Designing a nanobody against a DUF3037 domain-containing protein

A lysine stood on a helix of the target, a DUF3037 domain-containing protein, bringing a positive charge to the edge of a hydrophobic patch. Nearby lay a strand with backbone groups available for hydrogen bonding. The binder, a 122-residue nanobody, reached across both. All the structures and binding outcomes here are computational predictions, computed rather than measured.

Target sequence: MPARCSFDYAIVRVVPRVEREEFVNAGVILFCLAQDFLAARVELDRERVRALFPGVDLPLVEEHLAALSRVAAGGEGSGPIGGLSLRERFHWLVAPRSTVIQVGPVHSGVCEVPAQALEKLLDRMVRTAPDPRR

Starting nanobody: QVQLQESGGGLVQAGGSLRLSCAASGRTSSINAMGWFRQAPGKEREFVAAVNWGGGSTYNADSVKGRFTISRDNAKNTVSLQMNSLKPEDTAVYYCAADTLDIPGDLLFDYWGQGTQVTVSS

Computed backbone of the complex, before any changes:
Amino acid sequence: MPARCSFDYAIVRVVPRVEREEFVNAGVILFCLAQDFLAARVELDRERVRALFPGVDLPLVEEHLAALSRVAAGGEGSGPIGGLSLRERFHWLVAPRSTVIQVGPVHSGVCEVPAQALEKLLDRMVRTAPDPRR
Amino acid sequence: QVQLQESGGGLVQAGGSLRLSCAASGRTSSINAMGWFRQAPGKEREFVAAVNWGGGSTYNADSVKGRFTISRDNAKNTVSLQMNSLKPEDTAVYYCAADTLDIPGDLLFDYWGQGTQVTVSS
Repeated sequence: MPARCSFDYAIVRVVPRVEREEFVNAGVILFCLAQDFLAARVELDRERVRALFPGVDLPLVEEHLAALSRVAAGGEGSGPIGGLSLRERFHWLVAPRSTVIQVGPVHSGVCEVPAQALEKLLDRMVRTAPDPRR
Repeated sequence: QVQLQESGGGLVQAGGSLRLSCAASGRTSSINAMGWFRQAPGKEREFVAAVNWGGGSTYNADSVKGRFTISRDNAKNTVSLQMNSLKPEDTAVYYCAADTLDIPGDLLFDYWGQGTQVTVSS
């Protein structure tokens, strides 16, 4: 039977102009030690980011977001942090930053399948439906 | 917006008992579940116990199974944690948490109290 586990998660934010402290949610980092699970899923809404700052370098932002997913996965091609333990990589990923890519507070939950919890968090916290009423 | 206030912490001898309580206020109709987490100095925050608000099913961490019992009072919007057979290892700040996200199949705690200190002396 799949083990029930507590997990920690944080929301990835794109802060196009750090001094303005305005952000768009752009991913989720989720860690469940009991099931040896760590993943960072990133999904950028380019139009919302551009609305905050039209001059934003979107390709650069997307590359920095993708780097989070690589660090979470670890292994070859994920840089020096990618060789650390799952717990160490999670702590690095959620560490406070004053850069264009930031991470919100760490929250916790309980799930049976961390990958499904991650997908549900993406749906709820990151993805937006188009607004057909506008 | 849910506000959570813990009470009942304190100093207790090993082998003793404490009962923690947490009162929720504000938009309490949105609560799907409530639970307890704890954090000892220098350690990561850890899950202790949770209870679903509608059906009343409970979840306990293995480290407290058989010793701690979570219960709810929906009429008072409170959750309690009865802690028996306390050990020095249970020393921590205990946080009440509420899940208002109501994501099917999972509990995700988005509101947190300020915490109450529990100290278990040997």

Residues are numbered sequentially along each chain, without an antibody numbering scheme. In the starting model, the binder's CDR3 loop paired with the target's strand at Ser108 and Val110 and touched its helix at Ala117, Lys120, Leu121, Arg124 and Met125. Each round altered the incumbent, the best design up to that point.

Round 1 made the CDR3 change p.Phe109Glu, and the modelled interface deteriorated sharply. Binder Phe109 had shared a backbone hydrogen bond with target Ser108 and rested against target Gly109. The variant had no reliable placement on the target. Glycine leaves an open surface that a ring can cover, and a charged carboxylate was probably a poor substitute.

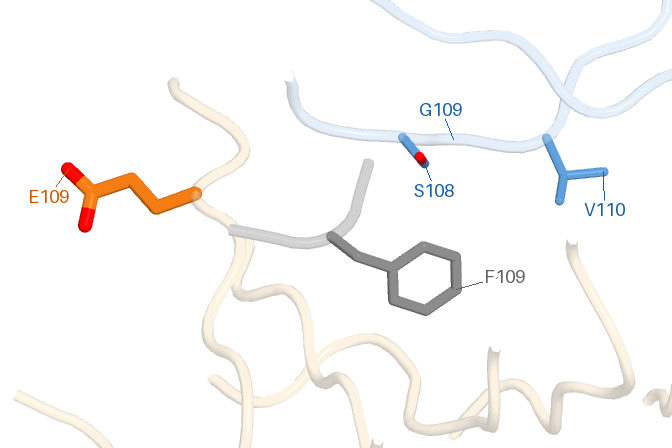
The change p.Phe109Glu overlaid on the earlier pose near target Ser108, Gly109 and Val110, with the old side chain gray, the new one orange and target residues blue. Throughout, dashed lines are the polar contacts of just the one model drawn; only those that persist from model to model count as bonds in the text.

Round 2 combined p.Ile103Val and p.Leu107Val in CDR3, and the modelled interface improved. Binder Val103 still touched target Lys120 but gave up Arg124. Binder Val107 kept the backbone hydrogen bond to target Val110 and added packing against it, and binder Tyr59 gained packing there too. Valine's branched shape suits strands, which may have helped at 107, though neither change was tested alone. Both were carried forward.

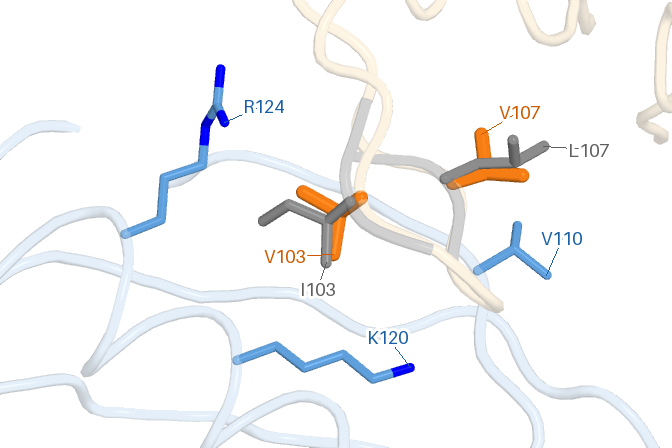
The changes p.Ile103Val and p.Leu107Val with target Val110, Lys120 and Arg124.

With p.Asp106Tyr in round 3, the modelled interface deteriorated severely. This CDR3 aspartate had lain against target Cys111 and Ala117 and formed a salt bridge with target Lys120. Tyrosine left the binding arrangement uncertain, perhaps because its large, rigid ring could not fit between the strand and the helix.

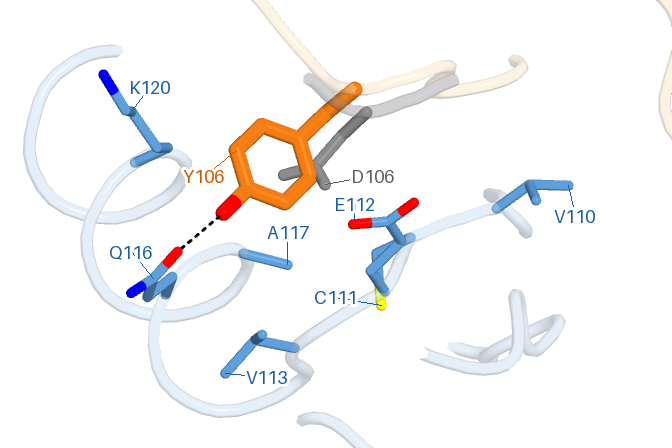
The change p.Asp106Tyr among target residues including Cys111, Ala117 and Lys120.

Round 4 introduced p.Gly105Ile next door, and a steep deterioration of the modelled interface followed. Binder Gly105 had only grazed target Lys120, yet its replacement yielded no dependable complex. Glycine allows backbone angles that other residues resist, so the loop may have needed it to turn.

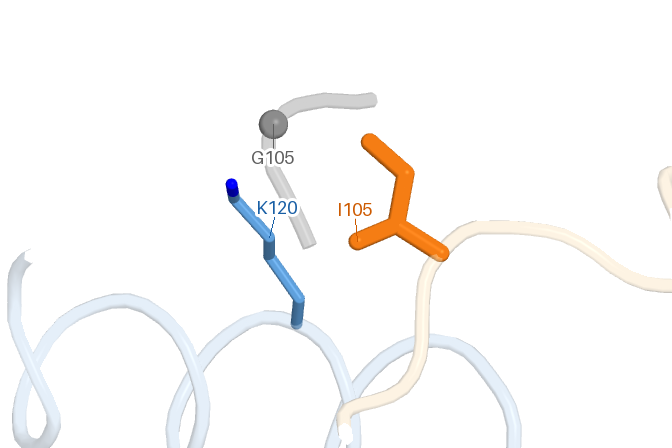
The change p.Gly105Ile overlaid on the earlier pose beside target Lys120.

In round 5, p.Asp106Glu and p.Phe109Leu together made the modelled interface deteriorate greatly. Both looked conservative, but one lengthened the acid that paired with target Lys120 and the other removed the flat ring over target Gly109. No convincing pose emerged, and either change could have been responsible.

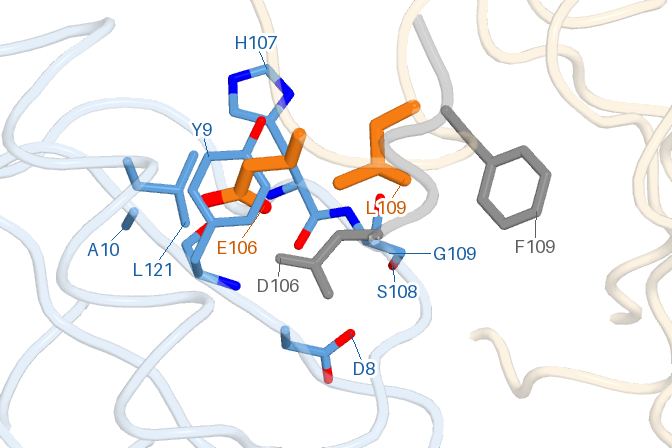
The changes p.Asp106Glu and p.Phe109Leu overlaid on the earlier pose, with target residues including Tyr9, Ser108, Gly109 and Leu121.

Round 6 paired p.Asn52Thr in CDR2 with p.Gly105Leu in CDR3. The modelled interface deteriorated badly. Binder Asn52 had made no lasting target contact and Gly105 hardly any, but the variant could not be placed with confidence. Round 4 made the lost glycine the likelier cause, without clearing the threonine.

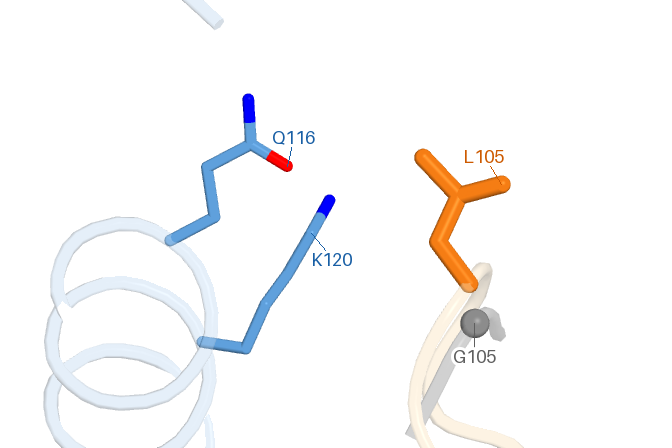
The change p.Gly105Leu beside target Gln116 and Lys120.

Round 7 brought p.Pro104Asp and p.Phe109Tyr to CDR3, and the modelled interface deteriorated heavily. Binder Pro104 had offered a backbone hydrogen bond to target Lys120, while Phe109 covered target Gly109. The new pose was too uncertain to interpret. Losing proline could have loosened the loop, or tyrosine's hydroxyl could have lacked room or a partner.

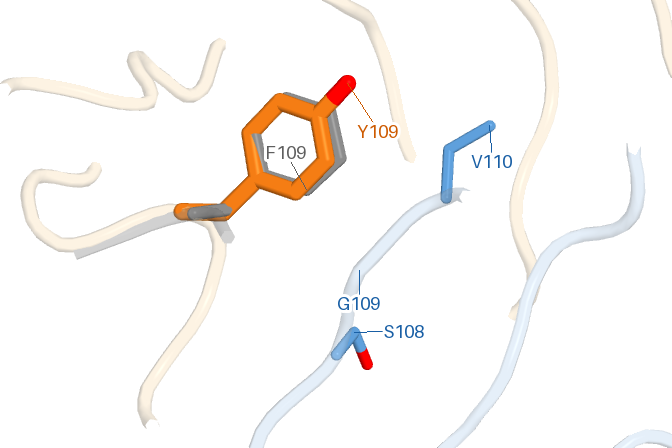
The change p.Phe109Tyr overlaid on the earlier pose near target Ser108, Gly109 and Val110.

Two CDR2 changes, p.Ser57Gly and p.Tyr59Ile, made up round 8, in which the modelled interface deteriorated. Binder position 57 had no stable contact before or after, and Ile59 touched target Arg4 and Val110 as tyrosine had. However, binder Val107 stopped packing against target Val110. A smaller side chain at 59 may have supported that cluster less well, although the more flexible glycine could also have mattered.

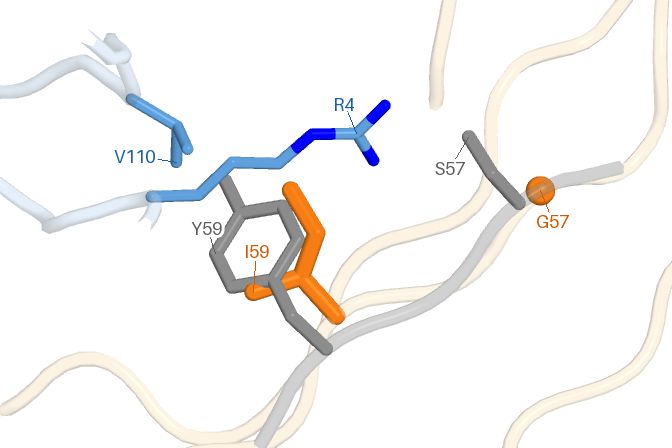
The changes p.Ser57Gly and p.Tyr59Ile with target Arg4 and Val110.

Round 9 tried p.Tyr59Val alone, and the modelled interface deteriorated drastically. Where binder Tyr59 had spanned target Arg4 and Val110, valine gave no trustworthy pose. A tyrosine ring can lie along an arginine while also meeting a hydrophobic neighbour, and valine was probably too short to do both.

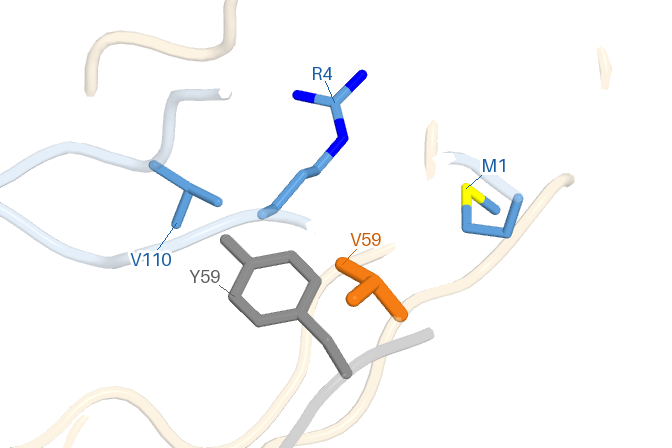
The change p.Tyr59Val near target Met1, Arg4 and Val110.

When round 10 joined p.Tyr59Arg to p.Asp106Ser, the modelled interface suffered a large deterioration. The pair put a positive charge where the binder had touched target Arg4 and removed the acid facing target Lys120. Charge repulsion at 59 or lost packing at 106 might explain the result, but there was no credible pose to distinguish them.

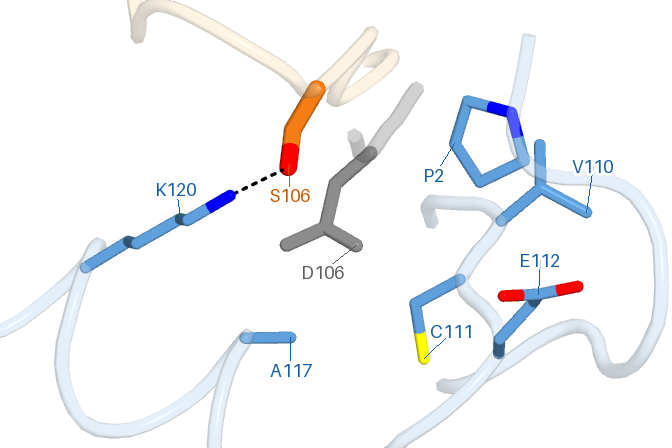
The change p.Asp106Ser among target residues including Cys111, Ala117 and Lys120.

Round 11 combined p.Asn52Met in CDR2 with p.Leu101Ile in CDR3, and the modelled interface improved. Binder Met52, like the asparagine, made no persistent target contact. Binder Ile101 kept leucine's packing and backbone hydrogen bond with target Arg124. The contacts therefore did not explain the gain. Both changes entered the incumbent.

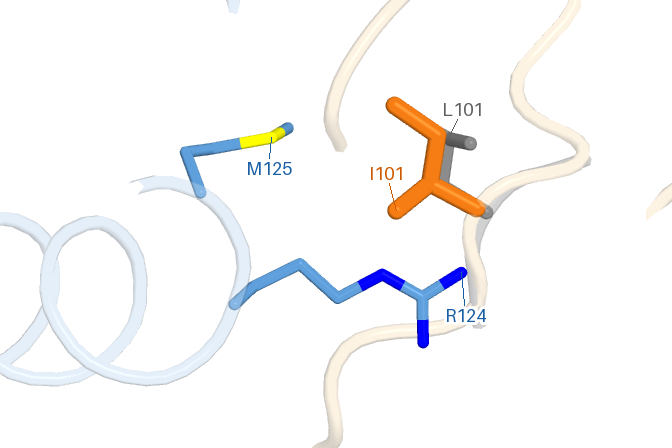
The change p.Leu101Ile beside target Arg124 and Met125.

For round 12, the changes were p.Val103Leu and p.Val107Leu, and the modelled interface deteriorated. Binder Leu103 reached target Arg124 as well as Lys120, and Leu107 retained its hold on target Val110. Elsewhere in CDR3, Ile101 lost its packing with target Arg124, Asp106 with target Ala117, and Phe109 with target Val110. Despite some new framework contacts, the longer side chains seemed to seat the loop less well.

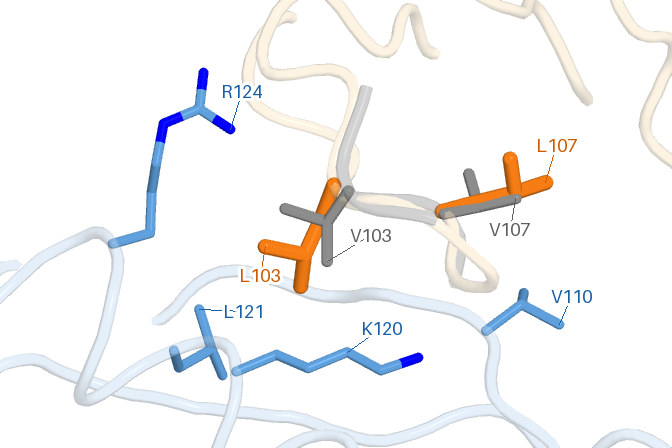
The changes p.Val103Leu and p.Val107Leu with target Val110, Lys120, Leu121 and Arg124.

Round 13 put p.Gly105Ser alongside p.Val107Leu. The modelled interface deteriorated. Binder Ser105 preserved a backbone hydrogen bond to target Arg4 that glycine made in this incumbent, but Leu107 kept only its backbone link to target Val110 and lost the packing. Binder Tyr59 also lost a hydrogen bond to target Arg4, amid other gains and losses. Unlike the bulkier replacements at 105, serine allowed a defined pose, though its own cost could not be separated from leucine's.

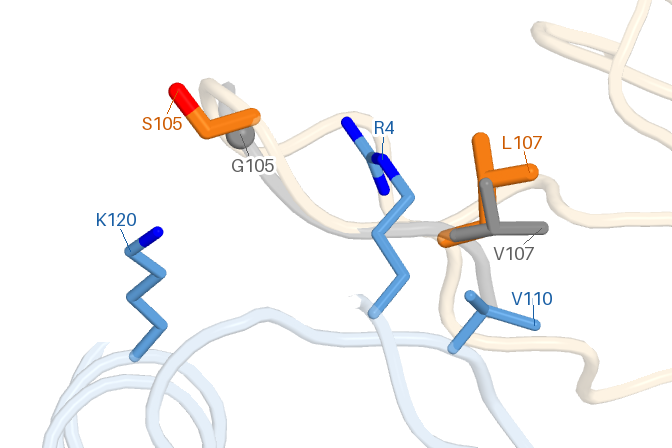
The changes p.Gly105Ser and p.Val107Leu with target Arg4, Val110 and Lys120.

The single change p.Asp106Leu improved the modelled interface in round 14. Binder Leu106 gave up the salt bridge to target Lys120 and packed against that lysine instead, while keeping target Cys111 and Ala117. Binder Val103 also gained contact with target Arg124. Lysine has a long hydrocarbon stem, so this spot could offer a largely nonpolar lining. Leucine branches at the same carbon as aspartate and probably filled a similar space without the cost of stripping water from a charge. It was carried forward.

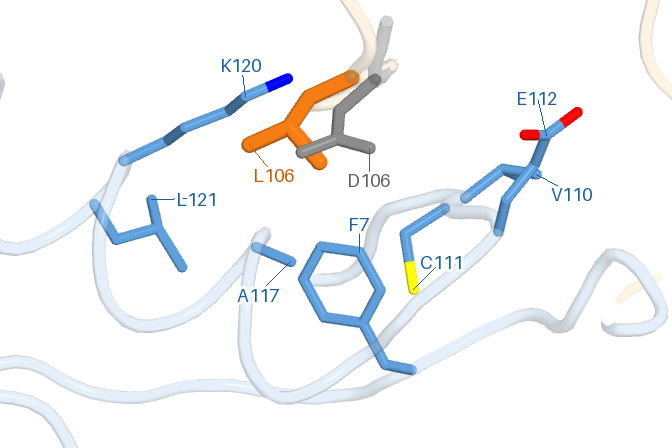
The change p.Asp106Leu among target residues including Cys111, Ala117 and Lys120.

Round 15 tested p.Leu106Val with p.Leu108Trp, and the modelled interface deteriorated steeply. Binder Leu106 had met target Cys111, Ala117 and Lys120, while binder Leu108 had nestled against target Phe7, Tyr9 and Leu121. The variant found no well-defined position. Valine may have fallen short, tryptophan may have overfilled its space, or both.

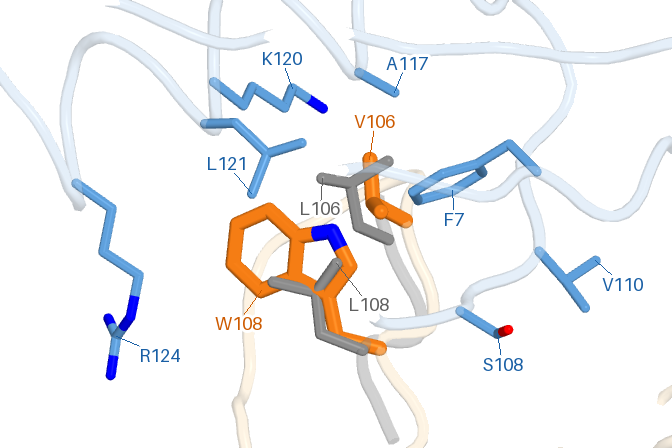
The changes p.Leu106Val and p.Leu108Trp among target residues including Phe7, Ala117, Lys120 and Leu121.

After p.Val107Tyr in round 16, the modelled interface deteriorated. Binder Tyr107 kept both the backbone hydrogen bond and the packing with target Val110, and binder Leu106 even gained target Phe7 and Leu121. Those contacts did not account for the decline, though it was consistent with a preference for a compact, strand-forming residue at 107.

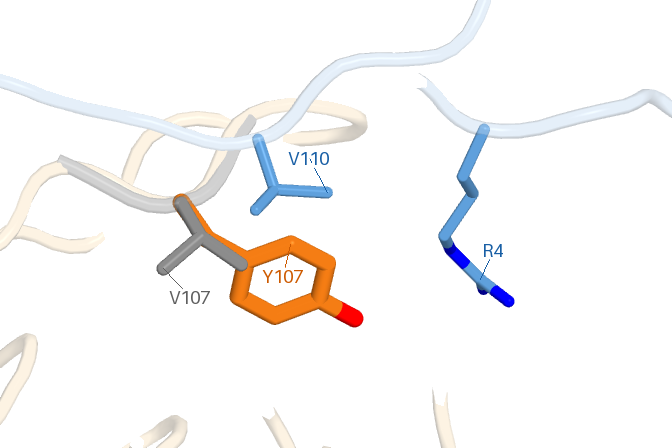
The change p.Val107Tyr beside target Arg4 and Val110.

Round 17 paired p.Val103Ile with p.Phe109Leu, and the modelled interface deteriorated sharply. Binder Ile103 touched target Lys120 and Arg124 just as valine had. Binder Leu109 held the backbone hydrogen bond to target Ser108 but lost the packing on target Gly109 and Val110. New contacts from binder Asp102 and Leu106 did not compensate. The missing ring was the likelier cause, although the change was not isolated.

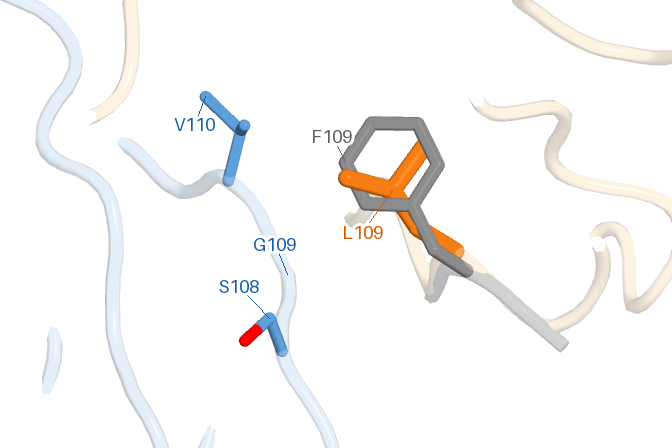
The change p.Phe109Leu beside target Ser108, Gly109 and Val110.

The best design overall came from round 14 and carried p.Asn52Met, p.Leu101Ile, p.Ile103Val, p.Asp106Leu and p.Leu107Val. Its modelled interface was confidently placed and greatly improved over the start.

Final nanobody: QVQLQESGGGLVQAGGSLRLSCAASGRTSSINAMGWFRQAPGKEREFVAAVMWGGGSTYNADSVKGRFTISRDNAKNTVSLQMNSLKPEDTAVYYCAADTIDVPGLVLFDYWGQGTQVTVSS

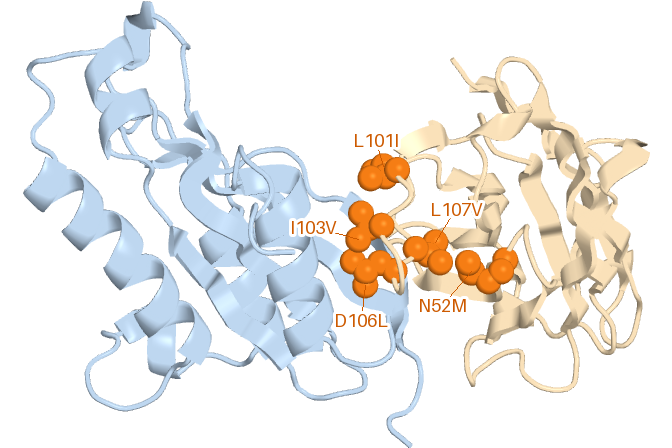
The whole final complex, with the target pale blue, the binder pale orange and side chains that differ from the start shown as orange spheres.

For this target, the predictions favored a CDR3 that paired with the strand and laid well-sized hydrophobic side chains against it and the helix. Binder Val107 and Phe109 supplied the backbone bonds to target Val110 and Ser108, with a compact residue preferred at 107 and phenylalanine covering target Gly109. Leucine at binder 106 was preferred to a salt bridge with target Lys120, and binder Leu108 met target Phe7, Tyr9 and Leu121. Binder Ile101, Val103 and Pro104 held the helix at Lys120 and Arg124, while glycine remained the safest choice at 105.

Outside CDR3, the models favored the ring of binder Tyr59 across target Arg4 and Val110. The framework contributed too, although it was never varied: binder Phe37, Arg45 and Phe47 lay along the target's strands, and binder Glu44 paired with target Arg87 and His91. The predictions argued against bulk at binder 105, large rings at 106 or 107, a short side chain at 59, and any of the tested replacements for Phe109, with less certainty wherever changes had come in pairs.